# Substitutions in a minibinder against a Stephania glutaredoxin domain-containing protein

The target is a glutaredoxin domain-containing protein from Stephania.

Target sequence: MRLLRSGGGDTGVVIFSKSTCCMCHTVKVLFEGIGVHPIVHEIDQISNEGKNIEKALMALAAGSGSTAAVPAVFIGGAYVGSTNEVMSMHLGGSLLPLLL

Starting binder sequence: SKLEIVKQLLRLAIRGFARIVNENADDPEEIRQSMREVFEFVRNLPRRVPDDEEARELLEEAEDALDEYEDDVDGLGELIESLMRIIQQ

Predicted complex (target, then binder):
């Protein structure tokens, strides 16, 4: 999926989001507070492709044990999870090392 | 300290929730969905700080505020204010 590639380096952050999702906003602001500017794709603002992307994210979340399809967070092109997974990494001190 | 990180995460989540409530005041299903997301997030945080007594005490106060909420849209402002007071301690 070409949307997983950022124009930046290999450790870039991509978030698939919905504009009405409060935890999507929370995760975005978390990365911004760390000093990272994630690429955010608001899939409810992407016309025809948004529903197909959401279905793919649901399948990805289910296969990875994530509790929600959005936010879907990718670091360096690798899926790291949704809200709970990212917050756990941050609380455990493992999030920042992935971004360096 | 994990307490300050937990406060930061709660603050971010509550601000995001308040934003959705303000922007979707005439869409109760969007508000309820955001409520479910925030309630689940708050109720799962204690599992992520099992050995931090201060963080767990803060989260217990936050959970008590959620448990007292009676699914009344007019009470959402009071819930948000109560949660913000708990975080500012």

All structures and binding outcomes described here are computed predictions, not measurements.

## Trial 1: F41N

Bearing the F41N substitution, the binder is predicted to bind less strongly than the starting design, our first reference. On binder helix 2, F41 rests against target M23, T83 and M87. Asparagine keeps the methionine contacts but loses T83, and binder R48 loses target N84. A small polar side chain probably covers this largely nonpolar patch poorly.

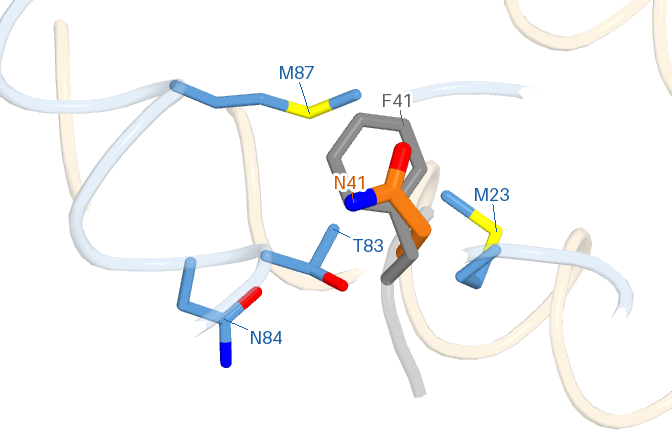
F41N beside target M23, T83, N84 and M87, with the old side chain gray, the new one orange and target residues blue. Each close-up shows one of several predicted models, with close polar atoms joined by dashes; the text goes by what most predictions agree on, which may be fewer bonds.

## Trial 2: L12Y/A13H

The interface after L12Y/A13H is predicted to be far less stable. On binder helix 1, L12 meets target T26, V29 and L30, while A13 lies against target M23. The variant cannot be placed reliably on the target. Rings may be too bulky here, though neither substitution can be blamed individually.

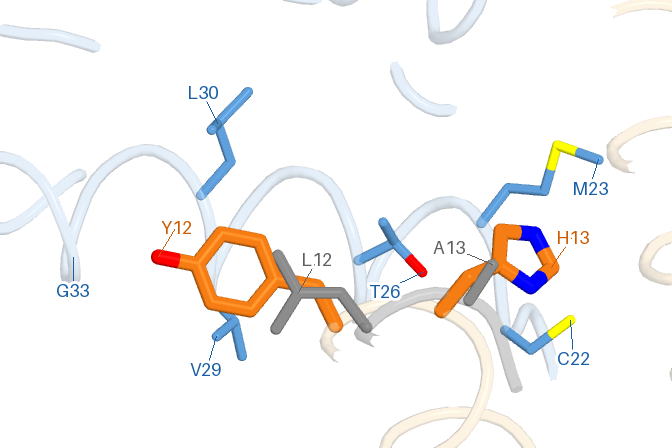
L12Y/A13H with target M23, T26, V29 and L30.

## Trial 3: F17Y/S34W

F17Y/S34W leaves the binder's predicted hold much looser than the reference's. Binder F17 on helix 1 only grazes target C22, while S34 on helix 2 sits against it. No dependable binding geometry emerges, perhaps because tryptophan cannot fit where serine does.

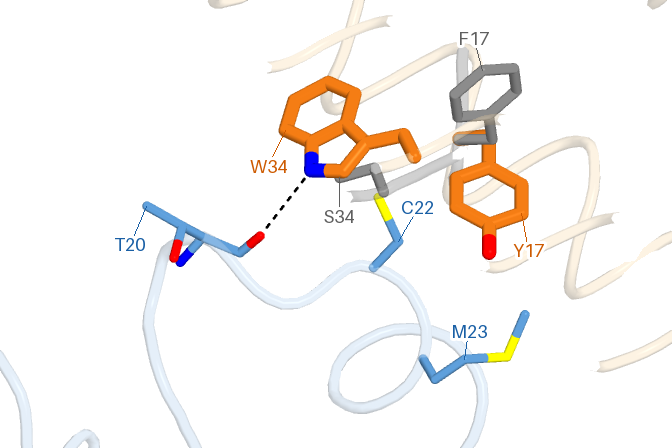
F17Y/S34W with target T20, C22 and M23.

## Trial 4: L9Q

Put simply, L9Q is predicted to make this binder stick more tightly. On helix 1, leucine touches target L30, M87 and L91. Glutamine gives up L30 and L91 but stays against M87, hydrogen bonding to its backbone and to target H90. Binder V49 also gains contact with target L91.

A site that looks hydrophobic can still offer polar partners, and satisfying them probably explains the gain. The L9Q design becomes the reference.

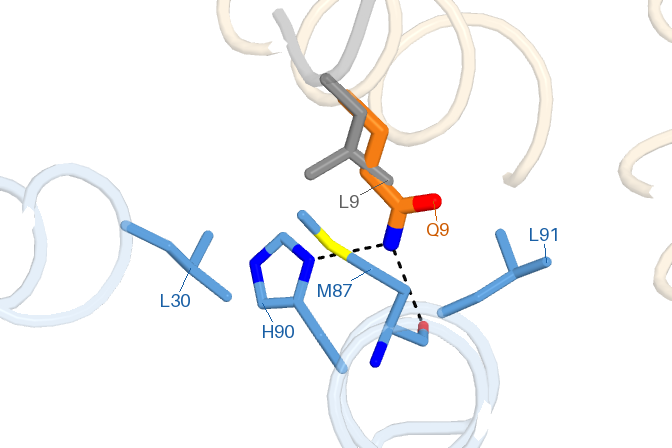
L9Q with target L30, M87, H90 and L91.

## Trial 5: E37Y

Bearing E37Y, the binder is expected to bind less strongly. E37 on binder helix 2 hydrogen bonds to the backbone of target C22. Tyrosine loses that bond and merely brushes target M23, apparently too little to compensate.

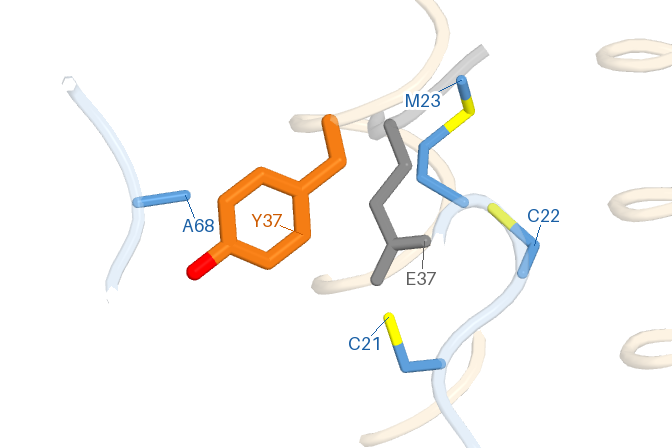
E37Y with target C21, C22, M23 and A68.

## Trial 6: K2E/I20L

The modelled interface after K2E/I20L is far less stable. On binder helix 1, K2 lies against target L91, which glutamate hardly reaches. Leucine at position 20 keeps target C22 and adds target T20, and binder R48 gains a hydrogen bond to the backbone of target N84. Losing lysine's long aliphatic stem may matter, but the contacts do not readily explain so large a drop.

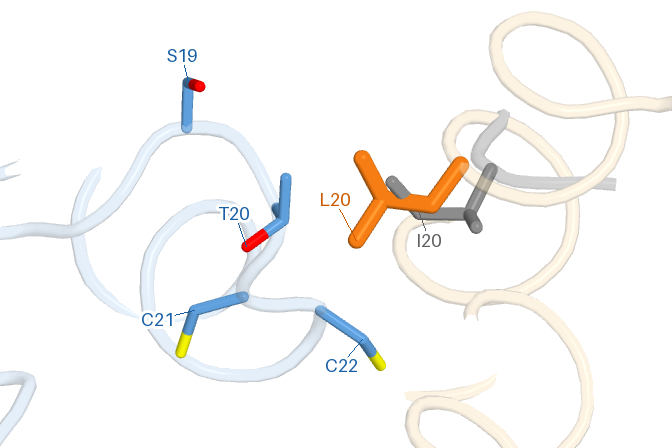
I20L with target S19, T20, C21 and C22.

## Trial 7: G16Q/F41Y

G16Q/F41Y leaves the computed hold much looser, with no trustworthy placement on the target. G16 on binder helix 1 skims target C22, H25 and T26, so glutamine may lack room there. Alternatively, the hydroxyl added at position 41 may fit poorly near target M23 and M87.

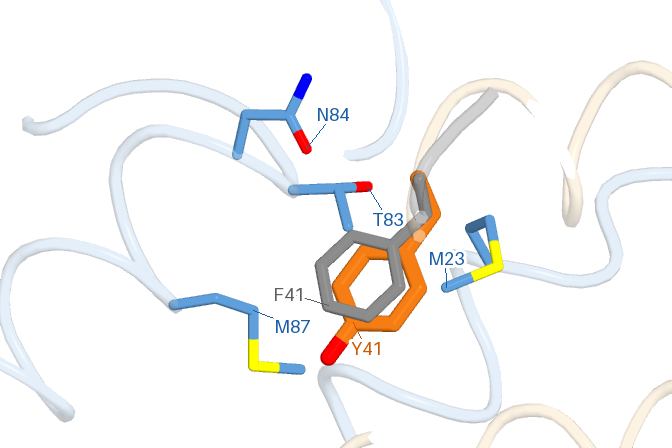
F41Y with target M23, T83, N84 and M87.

## Trial 8: I5T/R19A

Put simply, I5T/R19A is predicted to make the binder stick far less tightly. On binder helix 1, I5 contacts target L91 and R19 contacts target H25. Shortening both side chains plausibly removes packing at separate parts of the interface, although the variant's structure is too uncertain to confirm this.

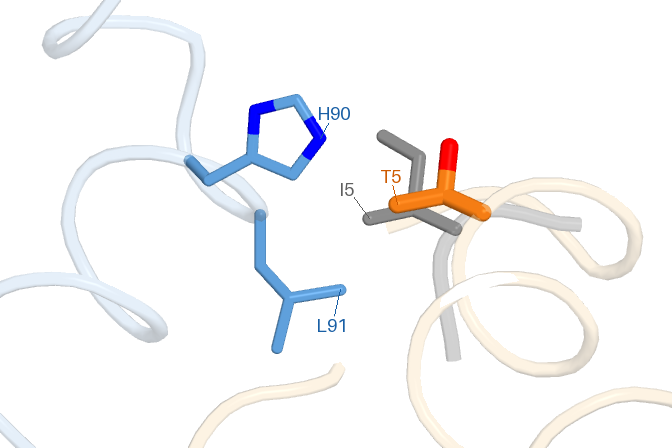
I5T with target H90 and L91.

## Trial 9: Q9M/E30R

Bearing Q9M/E30R, the binder is predicted to bind less strongly. Methionine touches target M87, H90 and L91 but lacks glutamine's hydrogen bonds. On helix 2, arginine meets target T20 as glutamate does, while binder R19 loses target H25. The missing bonds are a plausible cause, but the charge reversal may contribute.

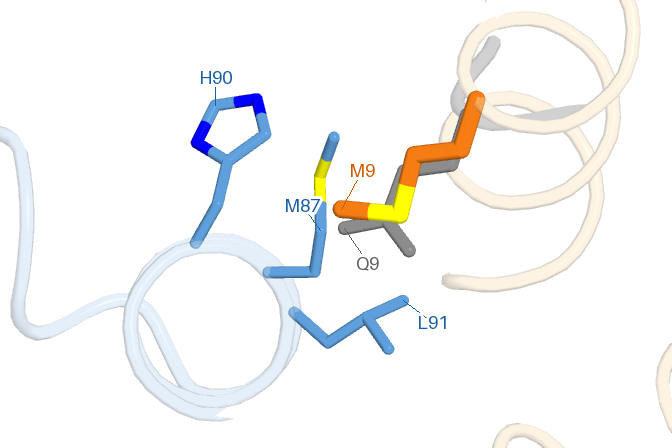
Q9M with target M87, H90 and L91.

## Trial 10: K2Y

The interface after K2Y is expected to be far less stable. Tyrosine keeps the contact with target L91, and binder F41 and N44 gain contacts with target N84. However, binder Q9 loses its hydrogen bonds to target M87 and H90, and binder L12 its backbone hydrogen bond to target T26. The ring may shift how helix 1 sits, a reason always to look beyond the substituted residue.

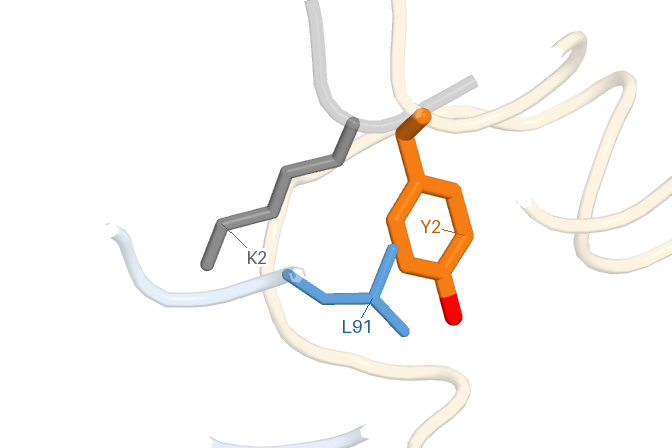
K2Y with target L91.

## Trial 11: Q9F

Q9F leaves the predicted hold looser than the reference's. Phenylalanine lies against target L30, M87 and H90 without hydrogen bonding. Binder L12 and L45 gain packing against target T26 and M87, respectively, while binder I20 and R48 lose theirs against target C22 and S88. This single substitution strengthens the inference that position 9 benefits more from an amide than from hydrophobic bulk.

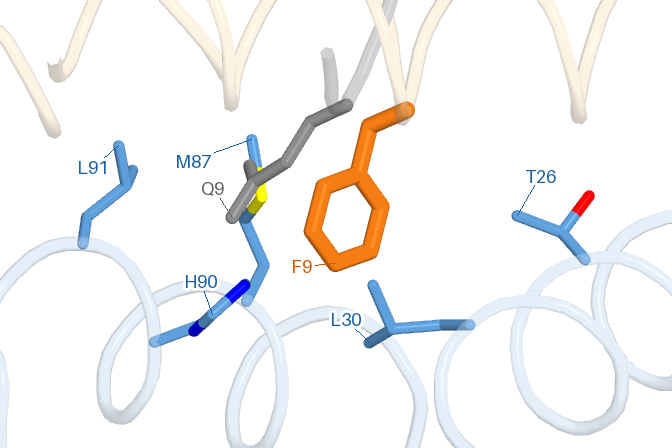
Q9F with target T26, L30, M87, H90 and L91.

## Trial 12: Q9M/V49L

Put simply, Q9M/V49L makes the modelled binder stick far less tightly. Methionine touches target M87 and L91, again without glutamine's hydrogen bonds. In a binder loop, L49 keeps valine's contact with target L91, and binder L45 joins it. Extra nonpolar contact around L91 apparently cannot replace the bonds, and the larger loop residue may carry its own cost.

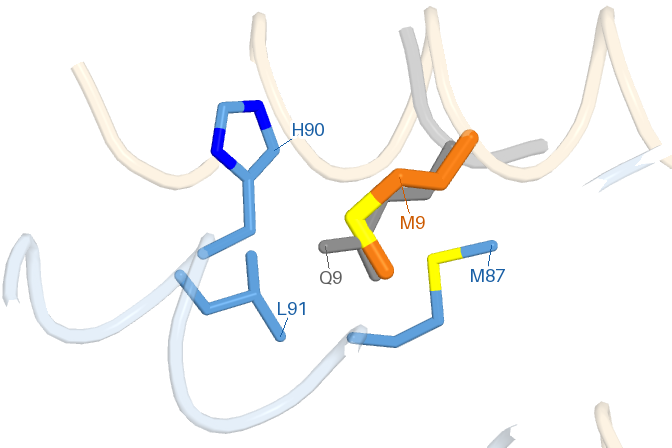
Q9M with target M87, H90 and L91.

## Trial 13: F17W/F41Y

Bearing F17W/F41Y, the binder is predicted to bind far less strongly, and its position on the target is uncertain. Both side chains grow, one near target C22 and the other at target M23, T83 and M87. F41Y also appears in trial 7, which casts suspicion on it, but neither trial isolates it.

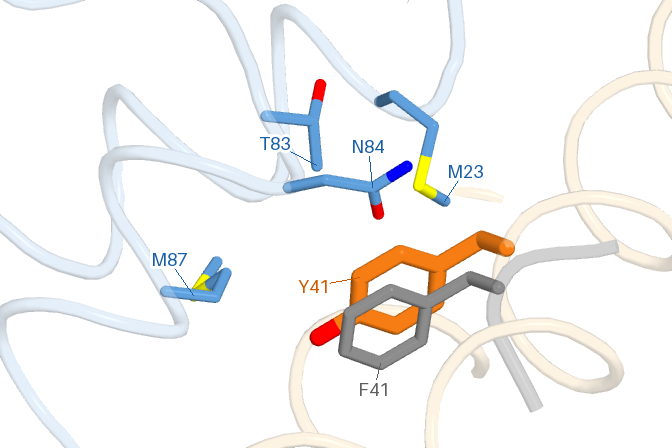
F41Y with target M23, T83, N84 and M87.

## Trial 14: R19H/E37Q

The interface after R19H/E37Q is predicted to be more stable. Histidine preserves arginine's contact with target H25. Glutamine retains the hydrogen bond to the backbone of target C22 and now also packs against that residue. A neutral amide may settle there more easily than a carboxylate, though either substitution could supply the gain. This design, which retains L9Q, becomes the reference.

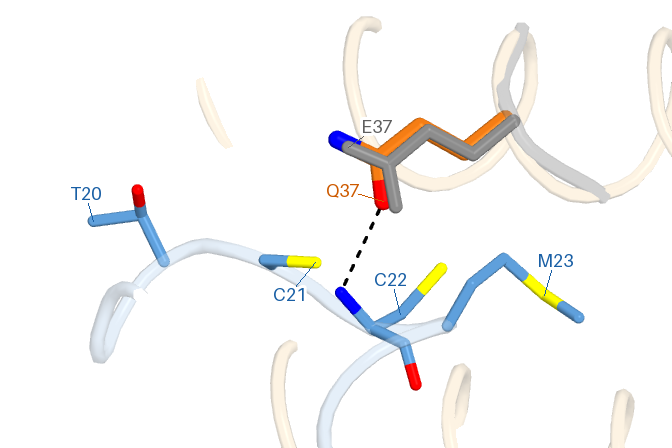
E37Q with target T20, C21, C22 and M23.

## Trial 15: L12I

L12I leaves the computed hold looser than the new reference's. Isoleucine keeps the backbone hydrogen bond to target T26 and the contacts with target V29 and L30, and adds packing against T26 and M87. These contacts do not explain the loss, but a beta-branched residue may suit the helix less well.

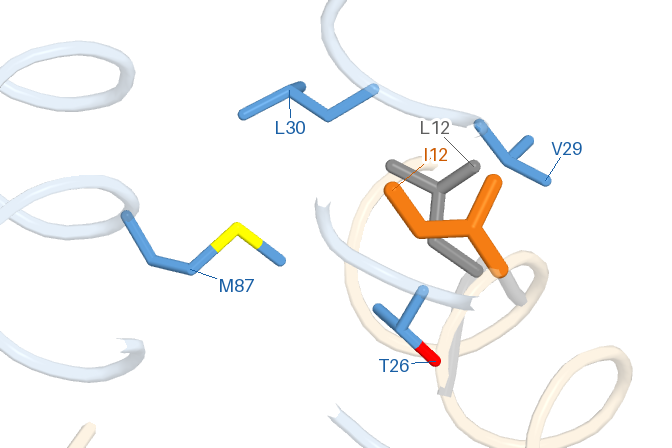
L12I with target T26, V29, L30 and M87.

## Trial 16: Y69P

Put simply, Y69P is expected to make the binder stick less tightly. Neither residue at this helix 3 position consistently touches the target, yet binder R48 loses its packing against target S88 and L91. Proline disrupts helices, so the effect may travel through the binder's fold.

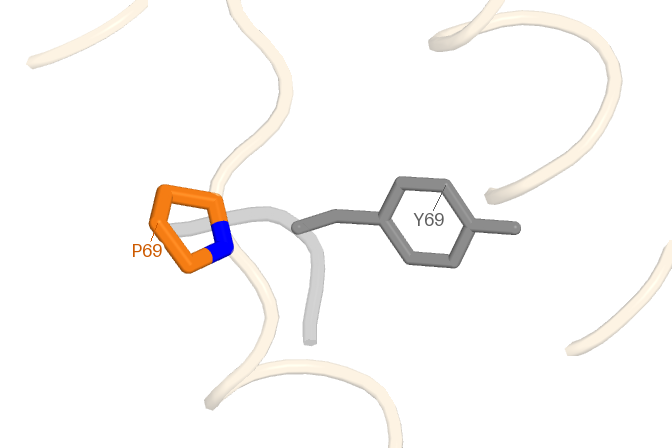
Y69P, with no target residue near enough to draw.

## Trial 17: Q9L/N24F

Bearing Q9L/N24F, the binder is predicted to bind far less strongly. Leucine touches target M87 and L91 but forfeits glutamine's hydrogen bonds. Binder loop position 24, previously without a steady partner, reaches target S19 and T20, and binder Q8 hydrogen bonds to target H90. Meanwhile, binder K2 loses target L91, and binder Q37 loses its bond to target C22. The lost interactions seem to outweigh the new ones.

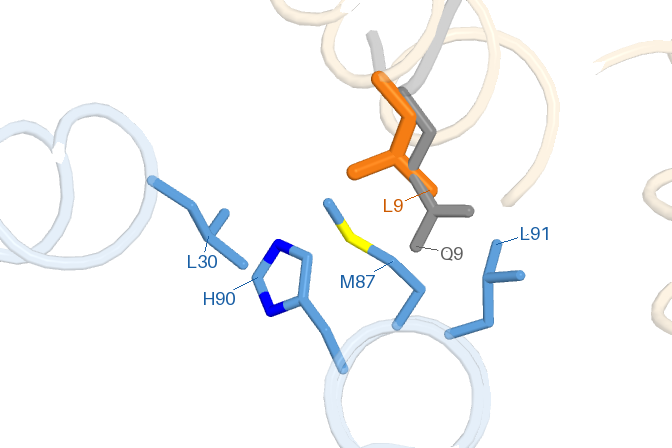
Q9L with target L30, M87, H90 and L91.

## The resulting design: L9Q/R19H/E37Q

The best design comes from trial 14. It has a confidently modelled interface and is predicted to bind far more strongly than the starting binder.

Final binder sequence: SKLEIVKQQLRLAIRGFAHIVNENADDPEEIRQSMRQVFEFVRNLPRRVPDDEEARELLEEAEDALDEYEDDVDGLGELIESLMRIIQQ

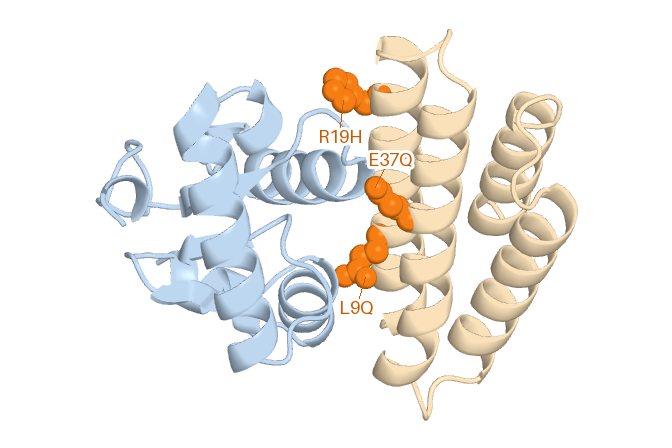
The whole final complex, with the target pale blue, the binder pale orange and the L9Q/R19H/E37Q side chains as orange spheres.

## What this target wants from a binder

The predictions favor nonpolar packing from helices 1 and 2, combined with well-placed amides. Binder Q9 hydrogen bonds to target H90 and the M87 backbone, and binder Q37 to the target C22 backbone. Q37 is favored together with binder H19, which rests against target H25.

For packing, the predictions favor keeping binder F41 against target M23, T83 and M87, binder L12 against target V29 and L30, and binder I20 against target T20 through C22. Binder K2, I5, R48 and V49 offer aliphatic surface to target L91, while binder E30 and R48 hydrogen bond to target T20 and S88, respectively. Small residues appear preferable at binder positions 13, 16 and 34, although that evidence comes only from paired substitutions.

In the binder, the predictions disfavor hydrophobic replacements for Q9, tyrosine at 2 or 37, asparagine and possibly tyrosine at 41, isoleucine at 12, and proline at 69. Above all, they discourage trading existing hydrogen bonds for extra packing.